An arginine on a helix of the LAO/AO transport system kinase stood at the heart of this site, surrounded by acidic side chains and a tryptophan from a 92-residue minibinder. All structures and effects on binding described here were computed rather than measured, and may be mistaken.

Target sequence: MNEVETPTASRAGTPVANGAGTSAPPLRRSRDVPLLVERARQGDPRAVARLITLVESGDEVLPQVAAALAPHTGRAQVVGLTGSPGVGKSTTTNELVRALRARGHRVGVLAVDPSSPFTGGAILGDRVRMQDHATDPGVYIRSMSSRGHLGGLSAATPAAVRVLEGAGCDVVLVETVGVGQAEVEVASLADTTLVLLAPGMGDAIQAVKAGILEIADIFVVNKADRDGADATVRDIQGMIALGERGPGQWRPQVVRAVAVRSEGIDDIAAAIDKHRRWLDEHGELRRRREARAAAEIEAIALGVLRGRIGSLRDGTALSSLAARVAEGASDPYAAADELLAGLDG

Starting binder: MSRIRKLLNNLTLAFAGLTPEEQREAAEEILAAFKAIVDRHEAAGRYEYTEEFEDDLWDAAEKIAEKHNLDIVQFNADGEGEMFWAFRAKKN

Modelled complex:
Amino acid sequence: MNEVETPTASRAGTPVANGAGTSAPPLRRSRDVPLLVERARQGDPRAVARLITLVESGDEVLPQVAAALAPHTGRAQVVGLTGSPGVGKSTTTNELVRALRARGHRVGVLAVDPSSPFTGGAILGDRVRMQDHATDPGVYIRSMSSRGHLGGLSAATPAAVRVLEGAGCDVVLVETVGVGQAEVEVASLADTTLVLLAPGMGDAIQAVKAGILEIADIFVVNKADRDGADATVRDIQGMIALGERGPGQWRPQVVRAVAVRSEGIDDIAAAIDKHRRWLDEHGELRRRREARAAAEIEAIALGVLRGRIGSLRDGTALSSLAARVAEGASDPYAAADELLAGLDG
Amino acid sequence: MSRIRKLLNNLTLAFAGLTPEEQREAAEEILAAFKAIVDRHEAAGRYEYTEEFEDDLWDAAEKIAEKHNLDIVQFNADGEGEMFWAFRAKKN
Repeated sequence: MNEVETPTASRAGTPVANGAGTSAPPLRRSRDVPLLVERARQGDPRAVARLITLVESGDEVLPQVAAALAPHTGRAQVVGLTGSPGVGKSTTTNELVRALRARGHRVGVLAVDPSSPFTGGAILGDRVRMQDHATDPGVYIRSMSSRGHLGGLSAATPAAVRVLEGAGCDVVLVETVGVGQAEVEVASLADTTLVLLAPGMGDAIQAVKAGILEIADIFVVNKADRDGADATVRDIQGMIALGERGPGQWRPQVVRAVAVRSEGIDDIAAAIDKHRRWLDEHGELRRRREARAAAEIEAIALGVLRGRIGSLRDGTALSSLAARVAEGASDPYAAADELLAGLDG
Repeated sequence: MSRIRKLLNNLTLAFAGLTPEEQREAAEEILAAFKAIVDRHEAAGRYEYTEEFEDDLWDAAEKIAEKHNLDIVQFNADGEGEMFWAFRAKKN
């Protein structure tokens, strides 16, 4: 009889009943990833914090974390929030968390800072802006640093999203500074992308120039009580109307808000729900997530290959091949073939 | 100033469901315990944020939370040296 064995963790586990304050096994110095994931699913904030710390450090256990979280991924709607400085993104995020919580959602918030040689660190104010939700057990908030990382998102951000999904969040908000490539990276990670704009800042033109019209599912015109709000909305709606869409394609939504007065926030939450239903009804959620998974698999595989080639660069193999090419004893294509043959050995 | 000392100096504590006196008592114990942890790590030449330091903070926070009948509901420590902990009174 063949043993059809036995995922050790799920099959042997007790029901997910023990929460914070029980006599469950301590998490101190634990690198037992299945235990950490199970405790995070029970709502243990220490387990969630440890998993995110492991993910941020790029720890060698990252593949184990990914494997343990895989059965629980895909359950949350991932919502990207982006917009230029001064549009009120953090205030809008805070109010949106309140609205989502009122709808019964458990909410995770990742405040991701862009990397820059000139800034050098995380944006401190994001955590302070979330202070109203700090004592709400249905909200998890984490600031993530991207120091030294090009492209605006921490390499750990996709894994941190999975941790929050695995911990039982129904919605994960990913907030960025929203300049340049960070907006594109958020769109590639998120199920729903919100682009925040404000009147009088040329925001519609900036959205076109940055390519944000192509990635936005929902536009939020914040500070809509100011002069120029109607013109901004009309400009955005006009650009949407000029877009070519086939039958059944999503038409981007435009929502007015005055976040500092909690106005229009329920309309944003409703637009997010509408987009989620549209994604489900048109099979688009699965298609987007499969494309995202394929891109991630490719990136991981290329990173592994790049690392293996980098190890050869530290050895003598690459320098020997380069010397032969430089002196005319070989050519770059033949040398590359030899290098690649070495990777197979 | 060490990274772990900066975190202590920029510590924020939030409480829900407690009287002001109950908050003060718990906050004083938490601050004292965290200060002792930072002092001990610095005395051992350890100035960076590590898993061991994080575990020491969590062990102390959990012990004090249990003593005061609290749940720990939030934790964050960022690269700017800010640290935040939130507690909630357990329901009767």

That arginine, Arg46, formed a basic patch with the target's Arg28, Arg29, Arg31 and Arg50, facing the binder's third helix. The binder's strands covered a neighbouring surface around target Ala134 and Thr135. Each design was made from the baseline, the best binder up to that point, and its changes were carried forward only if it ranked better.

The first design combined E54P and I72V. Binder Glu54, in the third helix, had formed a salt bridge with target Arg50 and a hydrogen bond to Thr53, while Ile72, in the second strand, had grazed target Pro45. Predicted binding was far weaker, and no reliable pose emerged. Proline, which removes the charge and disrupts helices, was the likelier cause.

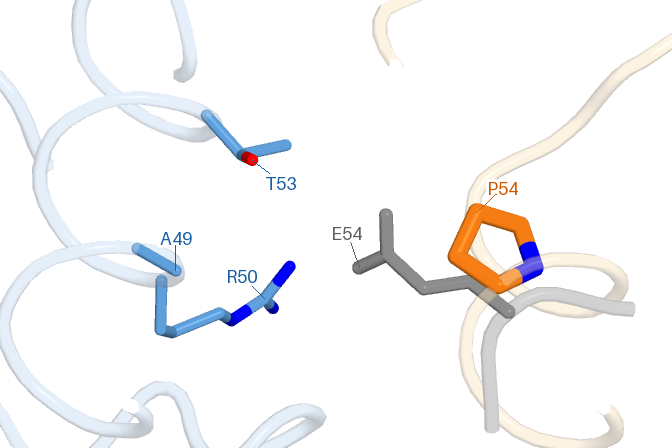
E54P beside target Ala49, Arg50 and Thr53, with the old side chain gray, the new one orange and target residues blue. Dashes in these pictures mark polar contacts in a single prediction; the text goes by what most predictions agree on, which may be fewer bonds.

E51D shortened a helix acid that paired with target Arg31 near the like-charged target Asp59, and E80G removed a loop side chain that brushed target Arg147. The ranking was about the same. Binder Asp51 kept the salt bridge, and the contact lost by Gly80 had probably mattered little.

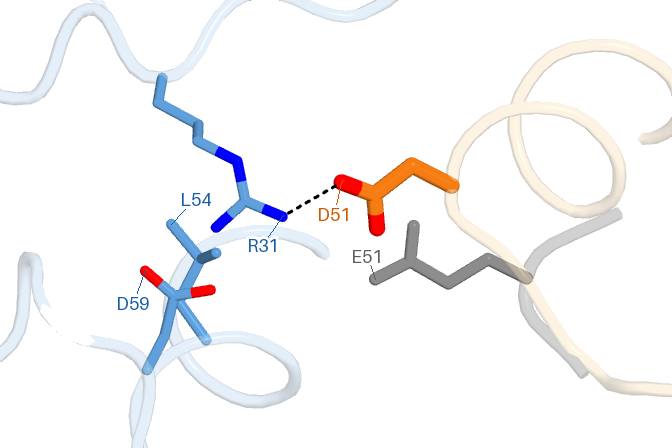
E51D with target Arg31, Leu54 and Asp59.

W58D, N76T and E80Y came together. Besides that loop position, they altered helix residue Trp58, which lay against target Pro45, Arg46 and Ala49, and strand residue Asn76, which hydrogen-bonded to target Arg142 and the Ser143 backbone. The design ranked far worse and could not be placed with confidence. Losing the broad tryptophan ring was a plausible cause, though it was not tested alone.

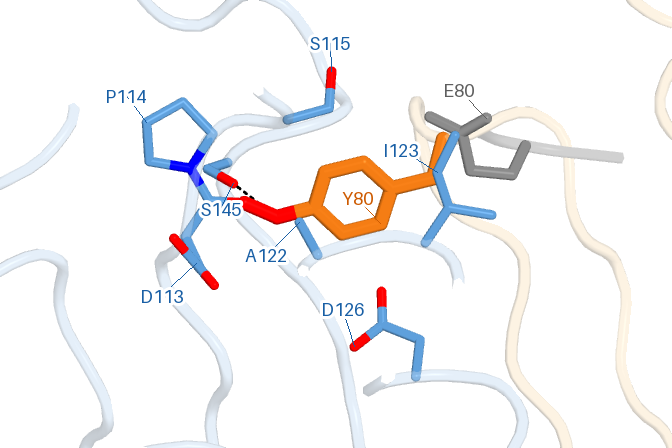
E80Y among target residues including Pro114, Asp126 and Ser145.

R3L changed a first-helix residue with no lasting target contact, and F87Y added a hydroxyl to a third-strand ring that skimmed target Thr135. This pair ranked better and entered the baseline. The pose shifted, but neither position gained a contact, so the benefit had no clear explanation.

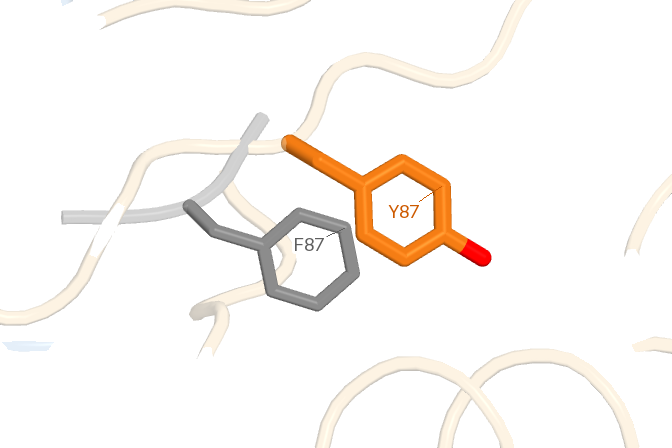
F87Y, with no target residue near enough to be drawn.

E51K reversed the charge of the binder acid between target Arg31 and Asp59. Predicted binding was weaker. Lys51 paired with that aspartate and contacted target Arg50, but the binder moved, separating its Glu52 from target Arg29 and its Asp55 from target Arg28. The new pairing apparently did not repay the loosened hold on the arginines.

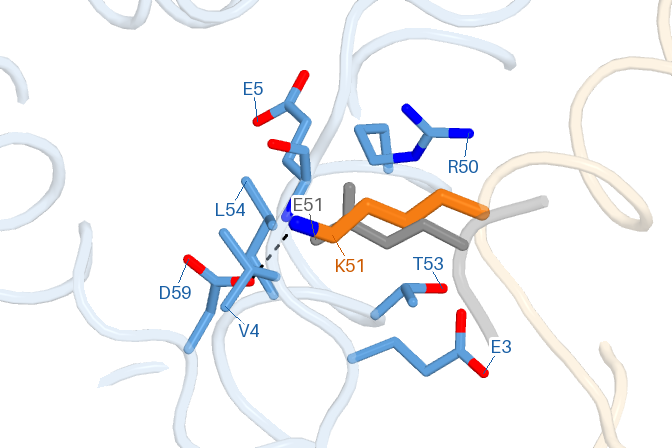
E51K near target Arg50, Thr53, Leu54 and Asp59.

I72V alone trimmed the strand residue beside target Pro45. The ranking hardly moved. Val72 still grazed the proline, which supported the inference that E54P had done the earlier damage.

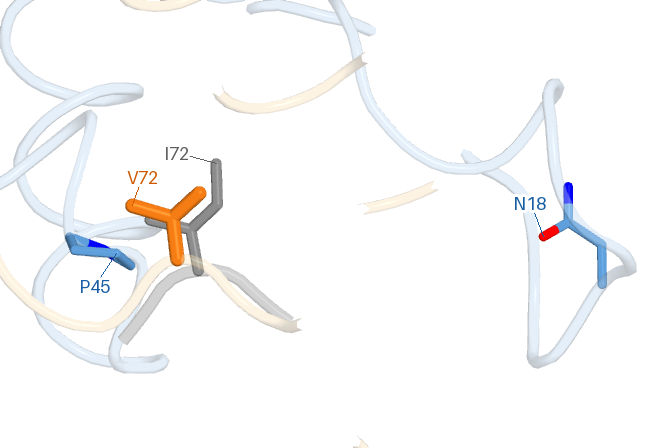
I72V with target Asn18 and Pro45.

The next design carried A14Q, E54S and D55W. First-strand Ala14 had lightly touched target Gln131, Ala134 and Thr135. In the helix, Glu54 had held target Arg50 and Thr53, while Asp55 had bridged target Arg46 and Arg50 and hydrogen-bonded to the loop at Arg28 and Arg29. The modelled interface deteriorated sharply, leaving no trustworthy pose. Removing both acids and crowding their site with tryptophan probably contributed.

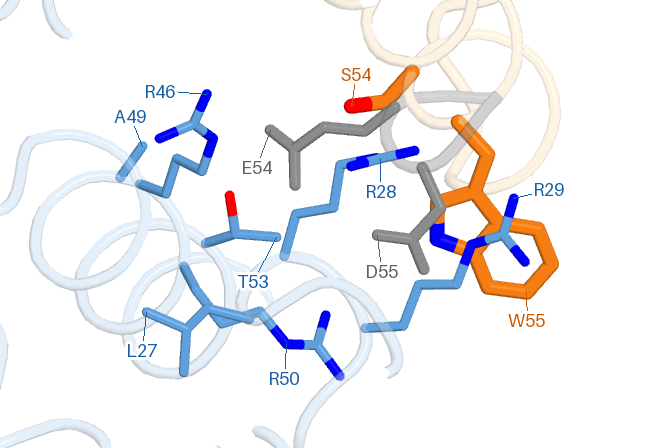
D55W and E54S facing target Arg28, Arg29, Arg46 and Arg50.

A16S and F84M altered strand residues that rested on target Thr135 and Phe118, respectively. Predicted binding was essentially unchanged. Both contacts survived, and Met84 also reached target Ala134, suggesting that these positions tolerated modest substitutions.

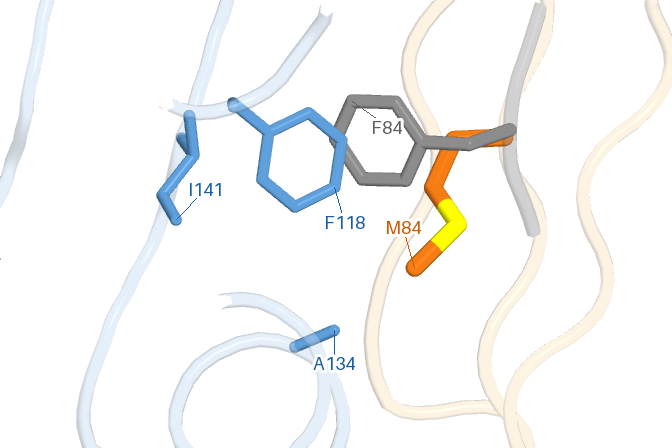
F84M with target Phe118, Ala134 and Ile141.

Y49E, E54Y and A86Y replaced a loop tyrosine with no steady partner, the acid paired with target Arg50, and a third-strand alanine nestled against target Ala134 and Thr135. The result ranked far worse, with no dependable pose. The lost salt bridge, crowding at the alanine's position, or both could have been responsible.

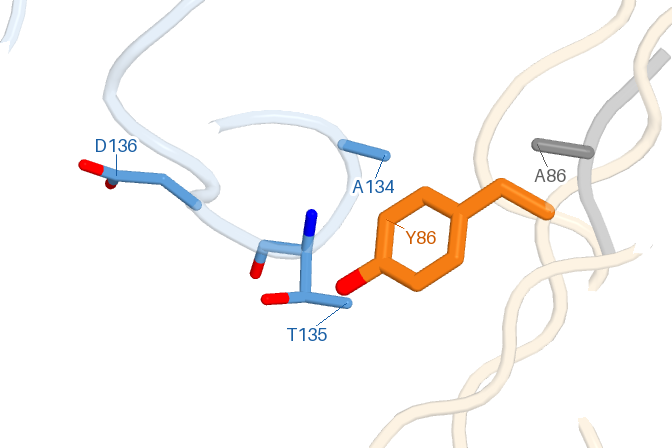
A86Y beside target Ala134, Thr135 and Asp136.

A86W enlarged the same alanine, this time alongside Q74I. Second-strand Gln74 had hydrogen-bonded to target Arg142 and the backbone of Val139 and Ile141, while lying against Ala134 and Tyr140. Predicted binding became much weaker. In a shifted pose, Ile74 touched only target Ile141, and Trp86 met target Phe118 and Gln131. Isoleucine could not replace the amide's hydrogen bonds, and the tryptophan may have pushed the sheet aside.

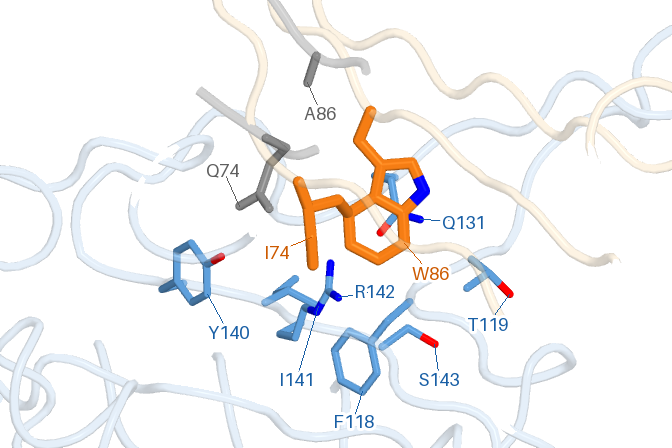
Q74I and A86W with target Phe118, Gln131, Tyr140 and Ile141.

A14F, E80D and F84M changed the small binder residue near target Gln131, the loop acid then resting on target Pro114, and the ring against target Phe118. The modelled interface improved, and all three joined the baseline. Phe14 lay against target Met130, Gln131 and Ala134, whereas Asp80 and Met84 made only light contact. The ring plausibly filled unused space, although no design isolated its effect.

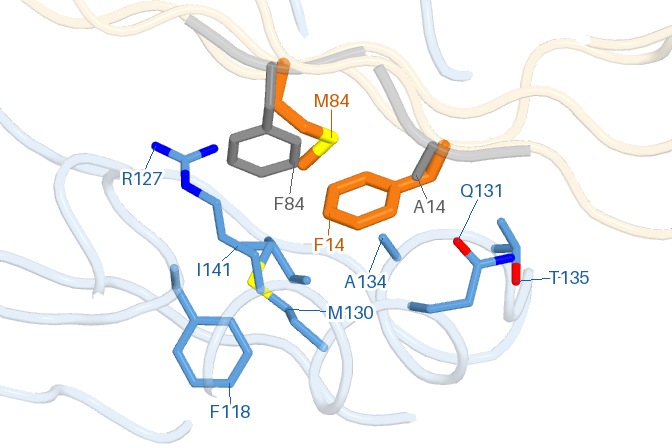
A14F and F84M near target Phe118, Met130, Gln131 and Ala134.

F75M exchanged the second-strand ring on target Ala49 for a flexible side chain. Predicted binding was stronger, making this the baseline. Met75 kept the same partner, while binder Asn76 lost its bond to the target Ser143 backbone. Methionine may have fitted more comfortably, but the contacts did not explain the gain.

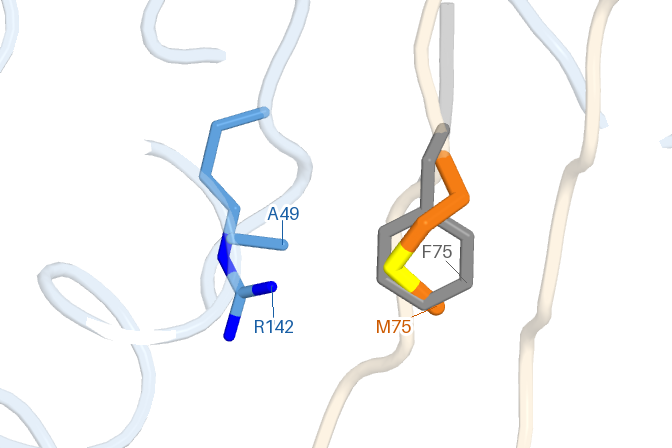
F75M with target Ala49 and Arg142.

E51D returned with E66F. Binder Glu51 by then bridged target Arg31 and Arg50, and Glu66, farther along the helix, had no stable target contact. The design ranked level with the baseline. Asp51 retained the Arg31 salt bridge and Phe66 found no partner, so either acid seemed adequate at position 51.

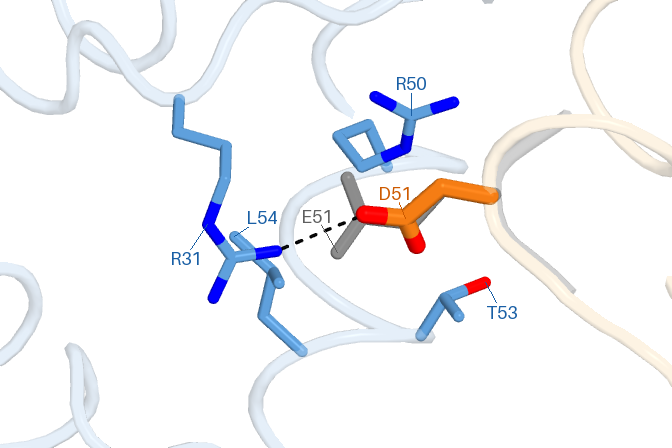
E51D beside target Arg31, Arg50, Thr53 and Leu54.

E54H, D56P and D59V all replaced helix acids. Binder Glu54 had paired with target Arg50, Asp56 with Arg28, and binder Asp59 with Arg28 and Arg46. The modelled interface deteriorated greatly. The binder shifted, leaving His54 against target Arg28, Val59 just reaching it, and Pro56 without a partner. Lost charge pairing and a distorted helix were both likely factors.

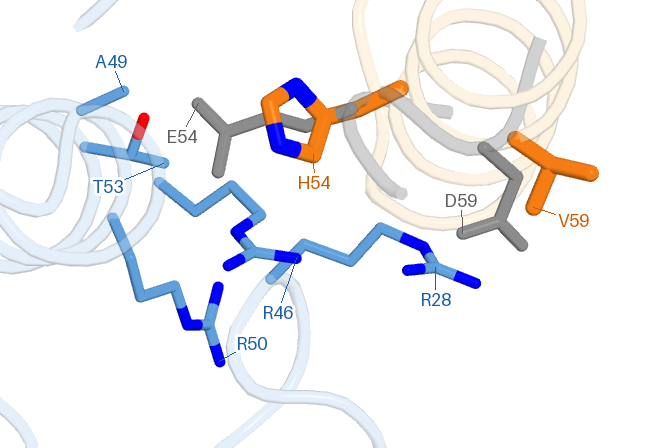
E54H and D59V with target Arg28, Arg46 and Arg50.

Y49F removed the hydroxyl from a loop residue that now brushed target Thr53. Predicted binding held steady. Phe49 made the same faint contact, suggesting that the hydroxyl had added little.

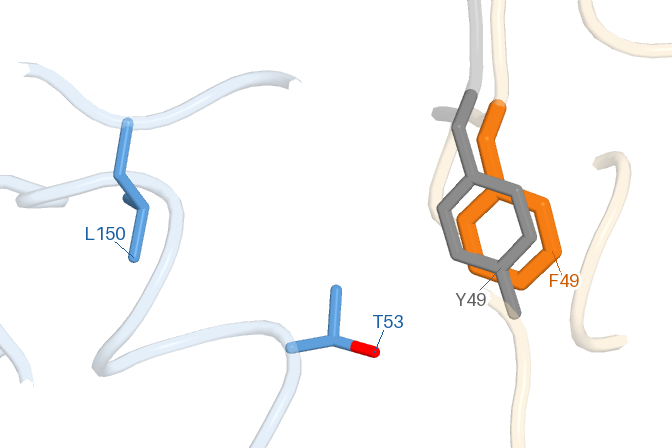
Y49F near target Thr53 and Leu150.

V73Y, G79Y and D80H followed. Strand residue Val73 had sat against target Thr135 and Pro137, while in the loop Gly79 had skimmed target Arg147 and Gly148, and Asp80 target Ser145. This combination ranked far worse. Tyr73 kept its partners, Tyr79 reached target Glu56, Ser145 and Arg147, and His80 had no steady contact. The added bulk may have driven the accompanying shift, which took binder Met75 off target Ala49.

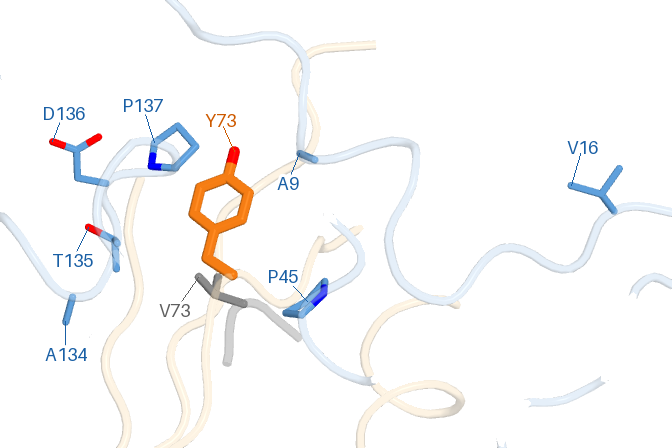
V73Y among target residues including Thr135 and Pro137.

R88E reversed the charge of a third-strand residue lying against target Pro137. Predicted binding was far weaker. Glu88 only grazed target Thr135 and Pro137, and binder Gln74 lost its packing against target Ala134. The shorter side chain probably covered this loop poorly, and its charge may have been unwelcome near target Asp136.

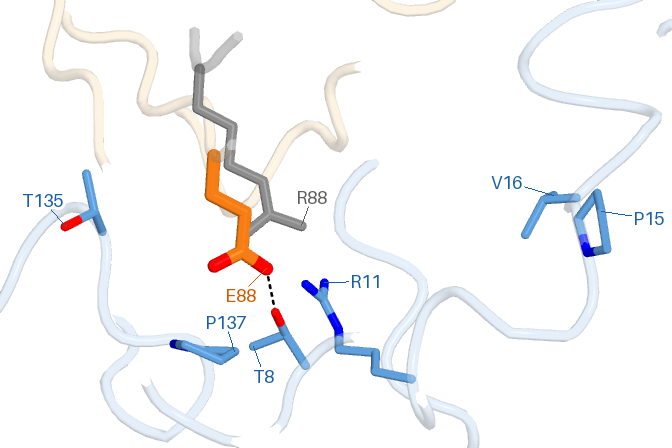
R88E with target Arg11, Val16, Thr135 and Pro137.

The best design overall was the baseline reached with F75M, which also carried R3L, A14F, E80D, F84M and F87Y. It ranked far better than the start, and its interface was predicted with confidence.

Final binder: MSLIRKLLNNLTLFFAGLTPEEQREAAEEILAAFKAIVDRHEAAGRYEYTEEFEDDLWDAAEKIAEKHNLDIVQMNADGDGEMMWAYRAKKN

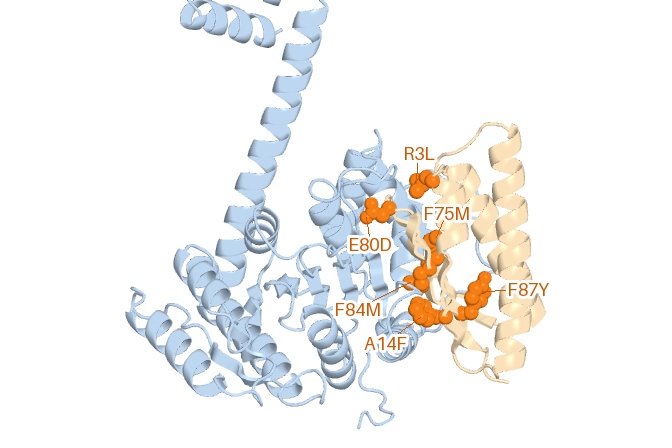
The final complex, with the target pale blue, the binder pale orange and side chains that differ from the start as orange spheres.

The predictions favored an acidic helix against the target's arginines, with binder Glu54, Asp55, Asp56, Asp59 and Glu62 meeting target Arg28, Arg46 and Arg50, either acid at position 51, and Trp58 covering target Pro45 and Ala49. On the binder's sheet, they favored Gln74 for hydrogen bonds to the target backbone, Asn76 beside target Arg142, methionine at 75 and arginine at 88. The best designs also had an aromatic ring at 14 and compact side chains at 73 and 86, though these preferences, like many of the others, rested on combined changes. The things to avoid were proline or loss of acids in the helix's contact face, charge reversal at 51 or 88, and bulky rings where the sheet already lay close to target Thr135.